# Tuning a nanobody against a bacterial ferredoxin

The target is a bacterial ferredoxin: MPDPQNRVAFNVPGRWYIDASCVNCGLCPAEVPDVFRETPDGISSYVWRQPQSPQGEAACEDMAGRCPTNSIGNDGAVAITEDAAMLPRHA

The starting nanobody, numbered sequentially along its chain: QVQLQESGGGLVQPGGSLRLSCAASGSISSIILNGWYRQAPGKQRELVAAIMSNGGTYYADSVKGRFTISRDNAKNTVYLQMNSLKPEDTAVYYCTAADILYKRRYWGQGTQVTVSS

In silico complex, binder last:
Amino acid sequence: MPDPQNRVAFNVPGRWYIDASCVNCGLCPAEVPDVFRETPDGISSYVWRQPQSPQGEAACEDMAGRCPTNSIGNDGAVAITEDAAMLPRHA
Amino acid sequence: QVQLQESGGGLVQPGGSLRLSCAASGSISSIILNGWYRQAPGKQRELVAAIMSNGGTYYADSVKGRFTISRDNAKNTVYLQMNSLKPEDTAVYYCTAADILYKRRYWGQGTQVTVSS
């Protein structure tokens, strides 16, 4: 599951992000180049630009469902609430 | 370690067909995606087709309907069937394998495809 607290550093701020589970398979920069690029070091993908249209949002939703490592998240702008932090945590 | 060996390239006339093969050996149990890239002289590599371990596929718009990726798990071999070839398909074709355990992408040596009259 993508983790917004584990996102790769290159992501621009916003709803969409790539987290560190990415294996740089090459799929998302090929499918949605307006949003995803390979990092300069070639070890990951990242979000270089947030989607700018409903079509771009839909493309990111589709790509997130197809990412083989589930590394594309859409909760990058969700605030972490104190209620969530206070809930009991079981291993 | 994963080793990839491409074969099946060559010279073909426009409208013709070729089938590329990518045989994989080594520690392949953690491969989650196999892909085919191509690179024409002076151009960037582009992903043309991919197949995931769950069977899902990807095709670049420029090859949809003409290229088909498939995998024979018994032979540990990935195929790219290329039909209705055009001069713009001329490139070196590389197979790749993405590994979830070691978080790396392996590359073959490339095989030349030339589409010319």
């Amino acid at each position: 599951m993508p983790d917004p607290q584990n996102r790769v550093a290159f992501n621009v701020p916003g709803r969409w992000y790539i987290d560190a589970s990415c294996v740089n398979c090459g799929l998302c920069p090929a499918e949605v180049p307006d949003v995803f690029r390979e990092t300069p070091d070639g070890i990951s993908s990242y979000v270089w630009r947030q989607p700018q249209s409903p079509q771009g949002e839909a493309a990111c939703e589709d790509m997130a469902g197809r990412c083989p490592t589930n590394s594309i998240g859409n909760d990058g702008a969700v605030a972490i609430t104190e209620d969530a932090a206070m809930l009991p945590r079981h291993a | 370690q994963v080793q990839l060996q491409e074969s099946g390239g060559g010279l073909v006339q426009p409208g013709g067909s070729l089938r590329l093969s990518c045989a994989a050996s080594g520690s392949i149990s953690s491969i989650i995606l196999n892909g085919w890239y191509r690179q024409a002289p002076g151009k960037q590599r582009e992903l043309v087709a991919a197949i995931m371990s769950n069977g899902g596929t990807y095709y670049a718009d420029s090859v949809k309907g003409r290229f088909t990726i498939s995998r024979d798990n018994a032979k540990n071999t990935v195929y790219l069937q290329m039909n209705s070839l055009k001069p713009e398909d001329t490139a070196v074709y590389y197979c790749t394998a993405a590994d979830i355990l070691y978080k790396r992408r392996y590359w073959g040596q490339g095989t030349q495809v030339t589409v010319s009259s």

All structures and binding outcomes here are computed predictions, not measurements.

## 1. Ile32Val + Tyr58Ile

Under Ile32Val + Tyr58Ile, predicted binding is far worse. In the starting design, our baseline, CDR1's Ile32 rests on the target's Pro68, while CDR2's Tyr58 covers its helical residues Leu27, Ala30 and Glu31. Both swaps shrink a contacting side chain, which may explain why no reliable complex emerges.

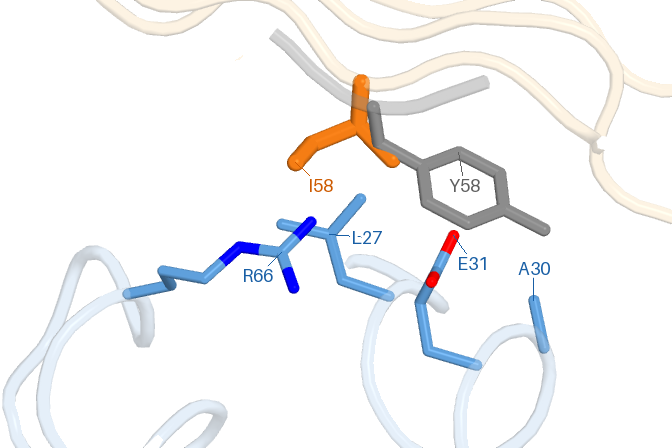
Tyr58Ile beside Leu27, Ala30, Glu31 and Arg66, with the old side chain gray, the new one orange and target residues blue. Throughout, dashed lines are the polar contacts of just the one model drawn; only those that persist from model to model count as bonds in the text.

## 2. Asp99Glu + Arg105Lys

The Asp99Glu + Arg105Lys variant is predicted to bind more strongly and becomes the baseline. In CDR3, residue 99 still only grazes the target's Val23. Lys105 keeps arginine's hydrogen bond to the target's Asn24 backbone but gives up the Cys25 contact and Glu38 salt bridge. The gain may arise elsewhere: the binder's Ile32 now reaches Val23, and its Lys103 hydrogen-bonds to the Ala20 backbone.

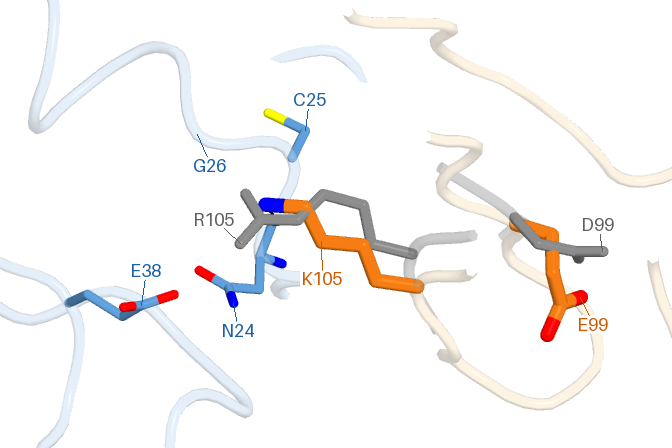
Arg105Lys and Asp99Glu, with the target's Asn24, Cys25, Gly26 and Glu38.

## 3. Ile32Val + Tyr58His

Versus the baseline, Ile32Val + Tyr58His is probably the weaker binder. Val32 keeps the target's Pro68 but misses Val23, and His58 hydrogen-bonds to Glu31 but leaves Ala30. The binder's Arg45 also loses a salt bridge to Glu38, and its Leu47 loses Leu27. The new hydrogen bond apparently cannot cover these losses.

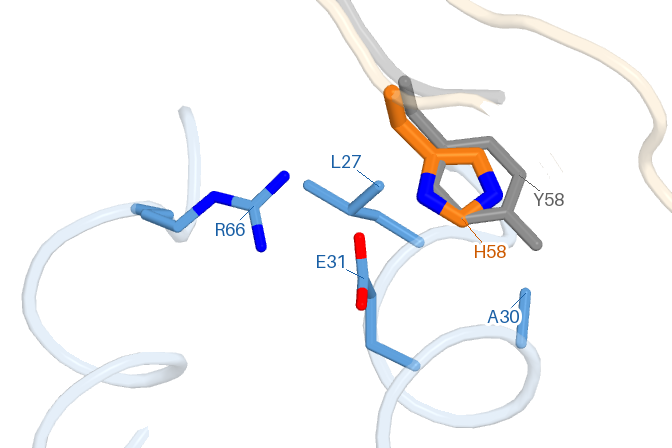
Tyr58His near the target's Leu27, Ala30, Glu31 and Arg66.

## 4. Met52Glu + Glu99Asp

Here Met52Glu + Glu99Asp lowers predicted binding. CDR2's residue 52 trades the target's Pro68 for a Leu27 contact and an Arg66 salt bridge, while Asp99 still skims Val23. The binder's Leu47 and Lys103 lose their hold on Leu27 and Val23, respectively. Nonpolar contact may be worth more here than a charge pair.

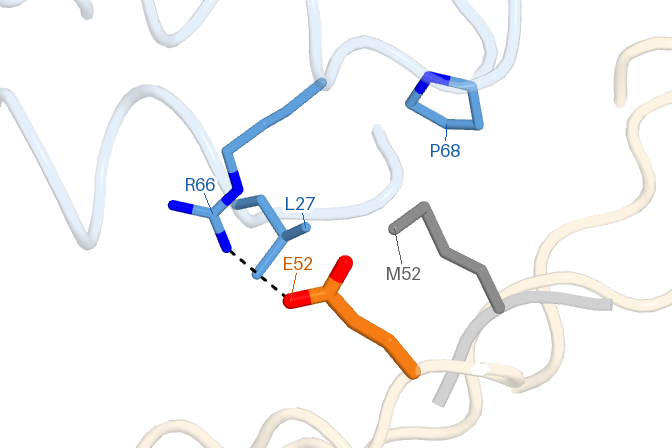
Met52Glu with the target's Leu27, Arg66 and Pro68.

## 5. Leu33Arg + Ile100Thr

The call for Leu33Arg + Ile100Thr: predicted binding is sharply down. In the baseline, CDR1's Leu33 lies against the target's Cys25 and Leu27, and CDR3's Ile100 brushes Val23 and Thr69. The variant has no dependable placement, perhaps because a long, charged arginine fits that nonpolar patch poorly.

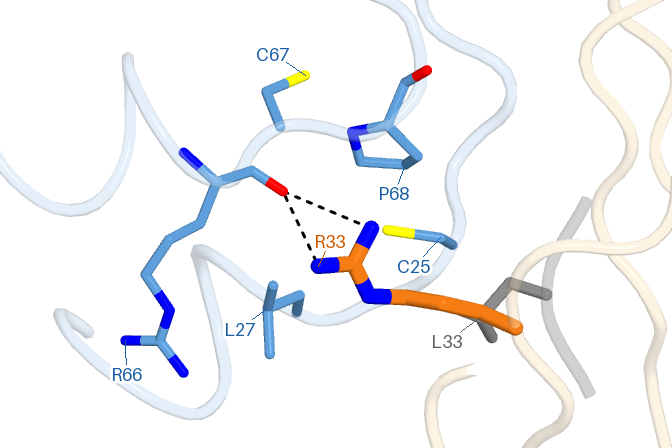
Leu33Arg with the target's Cys25, Leu27, Arg66, Cys67 and Pro68.

## 6. Ile28Thr + Leu33Pro

Looking at Ile28Thr + Leu33Pro, the computed verdict is strongly unfavorable, and the binding geometry is unresolved. The binder's Ile28 has no lasting target contact to lose. Proline at 33 replaces the leucine touching the target's Cys25 and Leu27, and its constrained backbone could distort CDR1.

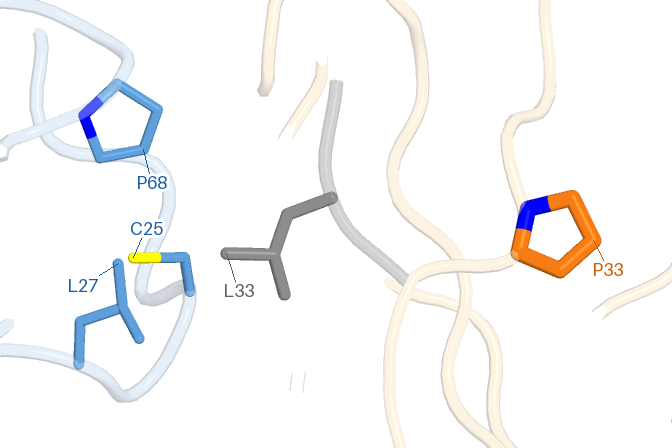
Leu33Pro, overlaid on the earlier design's pose, with the target's Cys25, Leu27 and Pro68.

## 7. Tyr58Arg + Ala98Ile

Under Tyr58Arg + Ala98Ile, modelled binding is much worse, with no trustworthy arrangement of the chains. Arginine could in principle pair with the target's Glu31, but it removes the ring covering Leu27 and Ala30. In CDR3, isoleucine may also crowd the spot where Ala98 meets the target's Cys25.

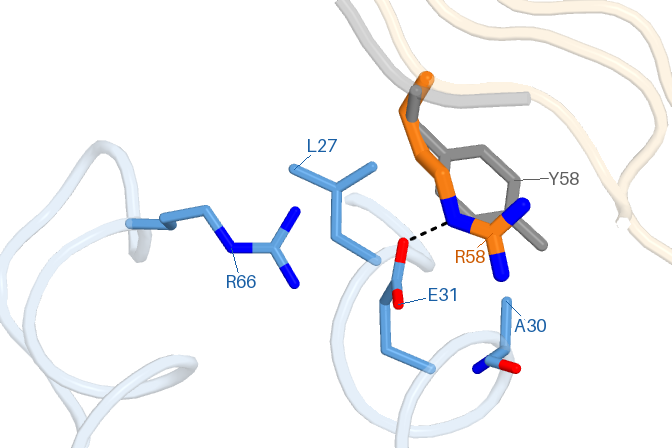
Tyr58Arg beside the target's Leu27, Ala30, Glu31 and Arg66.

## 8. Ala50Asp + Ile100Tyr

The Ala50Asp + Ile100Tyr variant is expected to bind far less strongly than the baseline. Both original residues make only glancing contacts, CDR2's Ala50 with the target's Leu27 and Ile100 with Val23 and Thr69. A charge beside leucine or an oversized ring could be responsible, but the complex is too uncertain to tell.

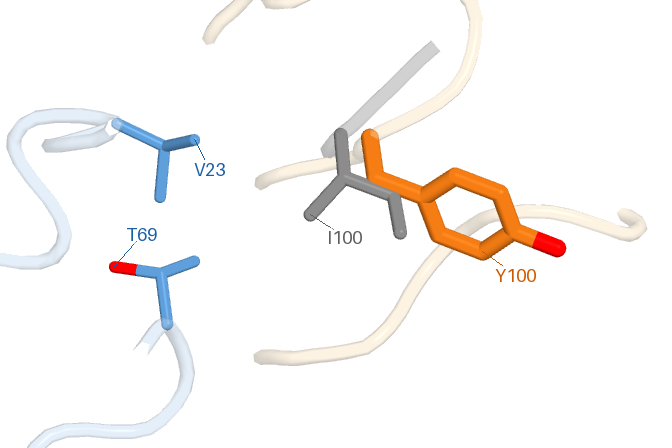
Ile100Tyr, overlaid on the earlier design's pose, with the target's Val23 and Thr69.

## 9. Ile32Leu + Glu99Gln

Against the baseline, Ile32Leu + Glu99Gln is probably a much weaker binder, and it finds no convincing fit. Leucine branches differently from isoleucine, which may spoil the binder's contact with the target's Val23 and Pro68. Glutamine also removes a charge at the edge of Val23, so neither swap can be singled out.

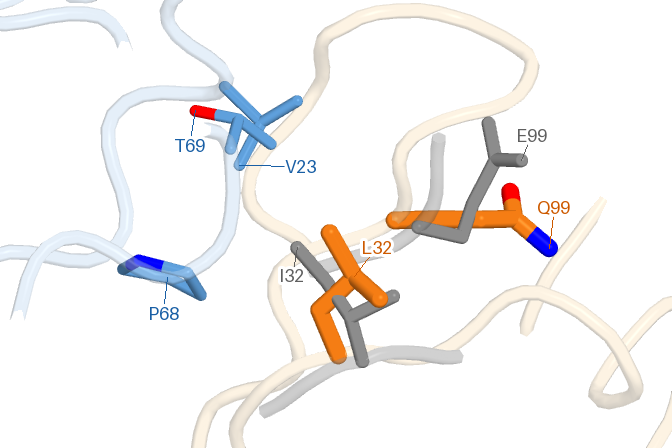
Ile32Leu and Glu99Gln, with the target's Val23, Pro68 and Thr69.

## 10. Asn34Asp + Glu99Asp

Here Asn34Asp + Glu99Asp cuts predicted binding steeply and leaves the placement in doubt. CDR1's Asn34 makes no consistent target contact, and Glu99 only just reaches the target's Val23. The contacts don't explain this result.

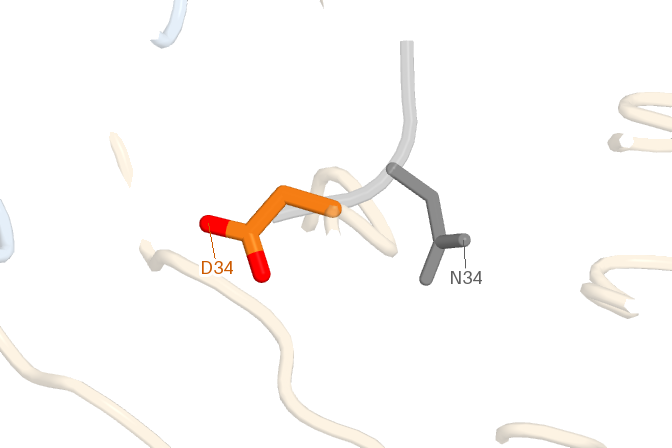
Asn34Asp, with no target residue close enough to draw.

## 11. Leu33Gln + Tyr58Phe

For Leu33Gln + Tyr58Phe, the call is that predicted binding is down. Gln33 stays against the target's Cys25 and hydrogen-bonds to its backbone, but lets go of Leu27. Phe58 keeps tyrosine's contacts. The cost may lie elsewhere, as the binder's Met52 leaves Pro68 and its Lys103 loses the bond to Ala20.

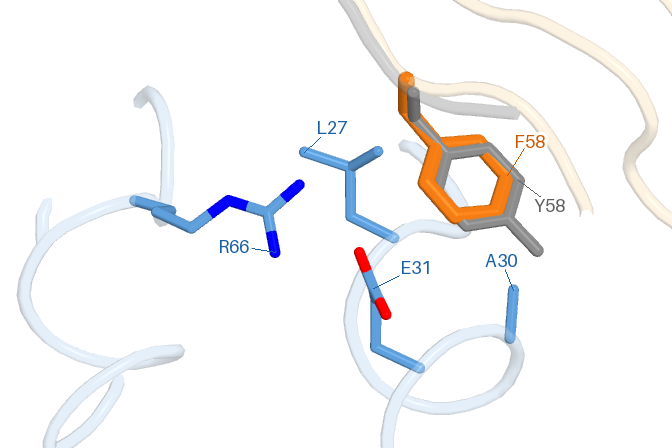
Tyr58Phe with the target's Leu27, Ala30, Glu31 and Arg66.

## 12. Tyr58Asn + Ile100Phe

Looking at Tyr58Asn + Ile100Phe, the predicted verdict is very unfavorable, with no credible docking. Small, polar asparagine probably cannot cover the target's Leu27, Ala30 and Glu31 as tyrosine does. Phenylalanine meanwhile adds bulk where the binder only skirts Val23 and Thr69.

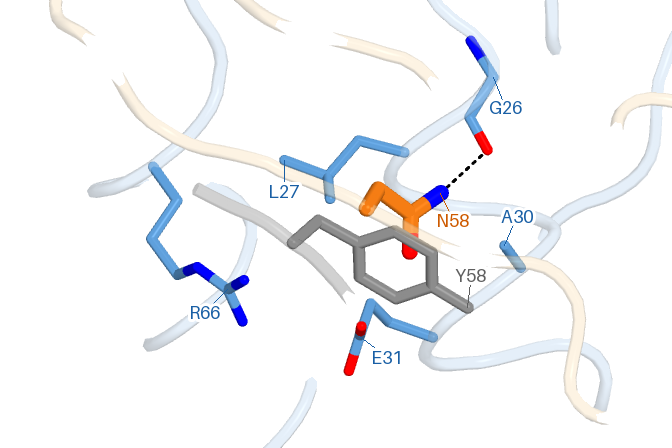
Tyr58Asn with the target's Gly26, Leu27, Ala30, Glu31 and Arg66.

## 13. Leu33Ser + Met52Phe

Under Leu33Ser + Met52Phe, predicted binding is better, and this becomes the baseline. Ser33 retreats from the target's Leu27 and only grazes Cys25, while Phe52 takes over both and keeps Pro68. The small serine plausibly makes room for the ring, though neither swap is tested alone. The binder's Ala98 also shifts from Cys25 to Val23, Lys105 settles against Asn24, and Leu47 leaves Leu27.

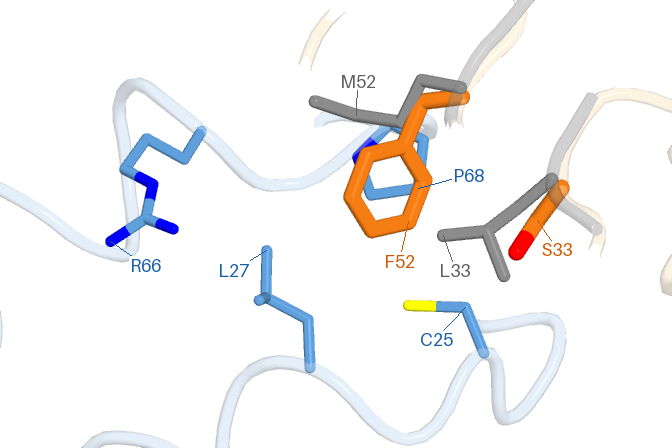
Met52Phe and Leu33Ser, with the target's Cys25, Leu27, Arg66 and Pro68.

## 14. Ile28Thr + Thr57Ser

The Ile28Thr + Thr57Ser variant is predicted to bind more strongly, and both swaps join the baseline. CDR2's Thr57 only brushes the target's Arg66, whereas Ser57 forms a backbone hydrogen bond to it, perhaps because dropping a methyl lets the chain settle. Thr28 still makes no regular target contact. Its acceptance here points to proline as the likelier problem in variant 6.

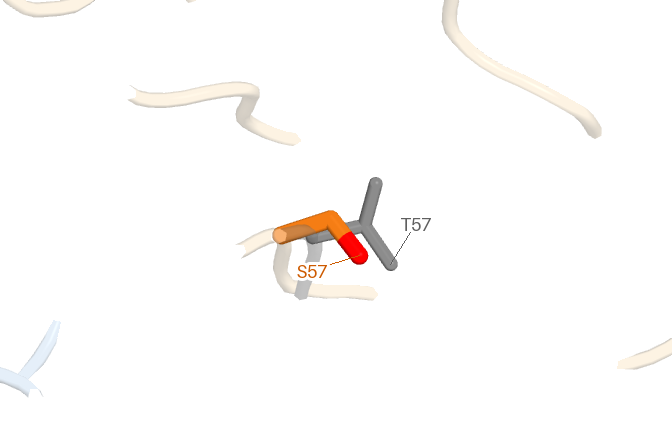
Thr57Ser, with no target residue close enough to draw.

## 15. Tyr58Phe + Lys103Tyr

Versus the baseline, Tyr58Phe + Lys103Tyr is probably a far weaker binder. Phe58 again retains tyrosine's contacts. Tyr103 lies against the target's Ser21 and Val23 but lacks lysine's hydrogen bond to the Ala20 backbone. The binder also loses Ser57's bond to Arg66 and Leu47's contact with Ala30, suggesting a loosening across the interface.

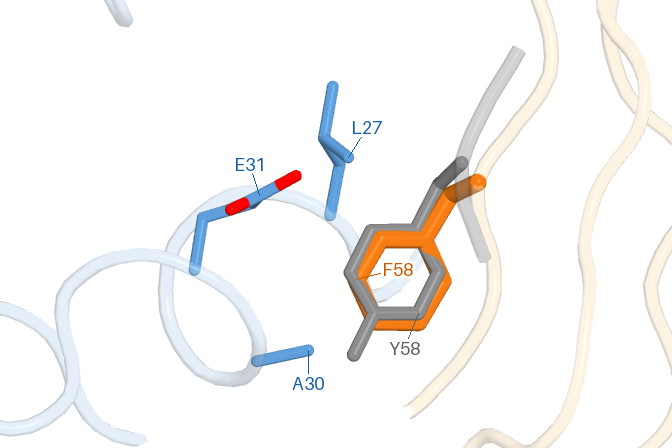
Tyr58Phe against the target's Leu27, Ala30 and Glu31.

## 16. Asn54Lys + Ser57Arg

Here Asn54Lys + Ser57Arg greatly lowers predicted binding. CDR2's Asn54 lightly touches the target's Arg66, Cys67 and Pro68, but Lys54 grazes only Pro68. Arg57 loses the backbone bond to Arg66 and finds no stable substitute. Both swaps bring positive charge near that target arginine, so repulsion is a reasonable guess.

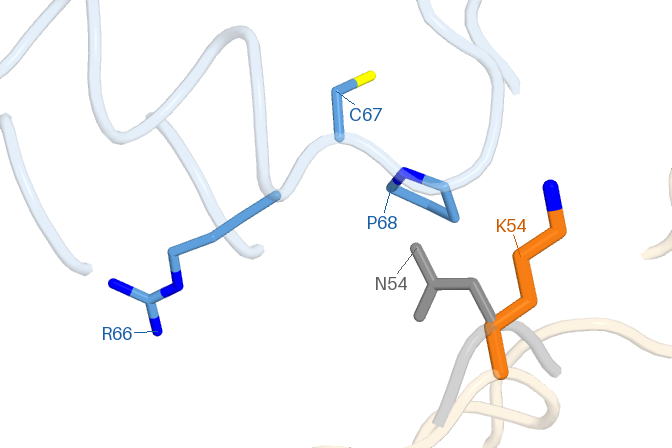
Asn54Lys near the target's Arg66, Cys67 and Pro68.

## 17. Phe52Leu + Lys103Asn

The call for Phe52Leu + Lys103Asn: predicted binding is far down, with no well-defined complex. Leucine may be too small to span the target's Cys25, Leu27 and Pro68, and asparagine too short to replace lysine at Ala20 and Val23.

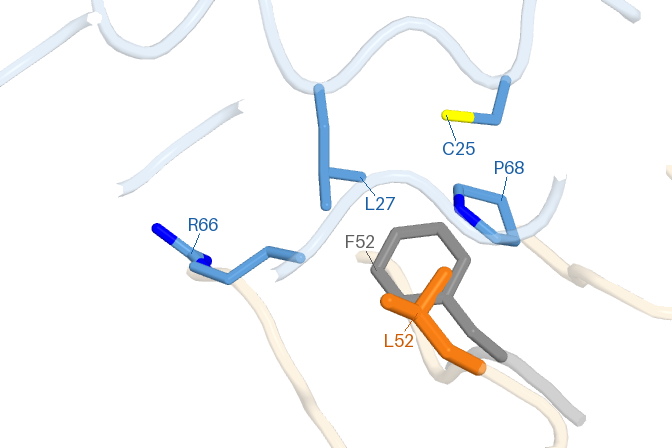
Phe52Leu with the target's Cys25, Leu27, Arg66 and Pro68.

## What this target wants

The best design is variant 14, which carries Ile28Thr + Leu33Ser + Met52Phe + Thr57Ser + Asp99Glu + Arg105Lys. It has a confidently modelled interface and is predicted to bind far better than the start.

Its sequence: QVQLQESGGGLVQPGGSLRLSCAASGSTSSIISNGWYRQAPGKQRELVAAIFSNGGSYYADSVKGRFTISRDNAKNTVYLQMNSLKPEDTAVYYCTAAEILYKRKYWGQGTQVTVSS

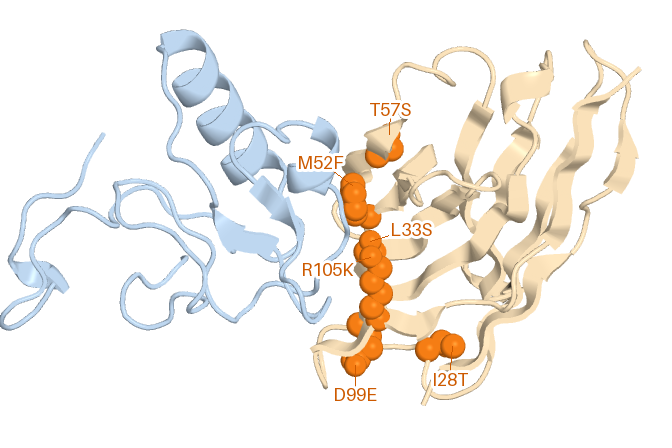
The final complex, with the target pale blue, the binder pale orange and side chains that differ from the start as orange spheres.

The predictions favor a nonpolar center with two aromatic rings. The binder's Phe52, paired with a small Ser33, covers the target's Cys25, Leu27 and Pro68, and Tyr58 covers Leu27, Ala30 and Glu31. Ile32 bridges Val23 and Pro68, Ala98 sits against Val23, and framework Leu47 meets Gly26 and Ala30.

Around that center, they favor hydrogen bonds involving backbone atoms: the binder's Lys103 to Ala20, Lys105 to Asn24, and Ser57 to Arg66. Salt bridges appear less decisive, since one variant improves while losing one and another declines despite gaining one.

They disfavor replacing the binder's Tyr58, Ile32 or Lys103, or putting arginine or proline at 33, acids at 50 or 52, rings at 100, or positive charges at 54 and 57. Because every swap is tested with a partner, each of these preferences is an inference.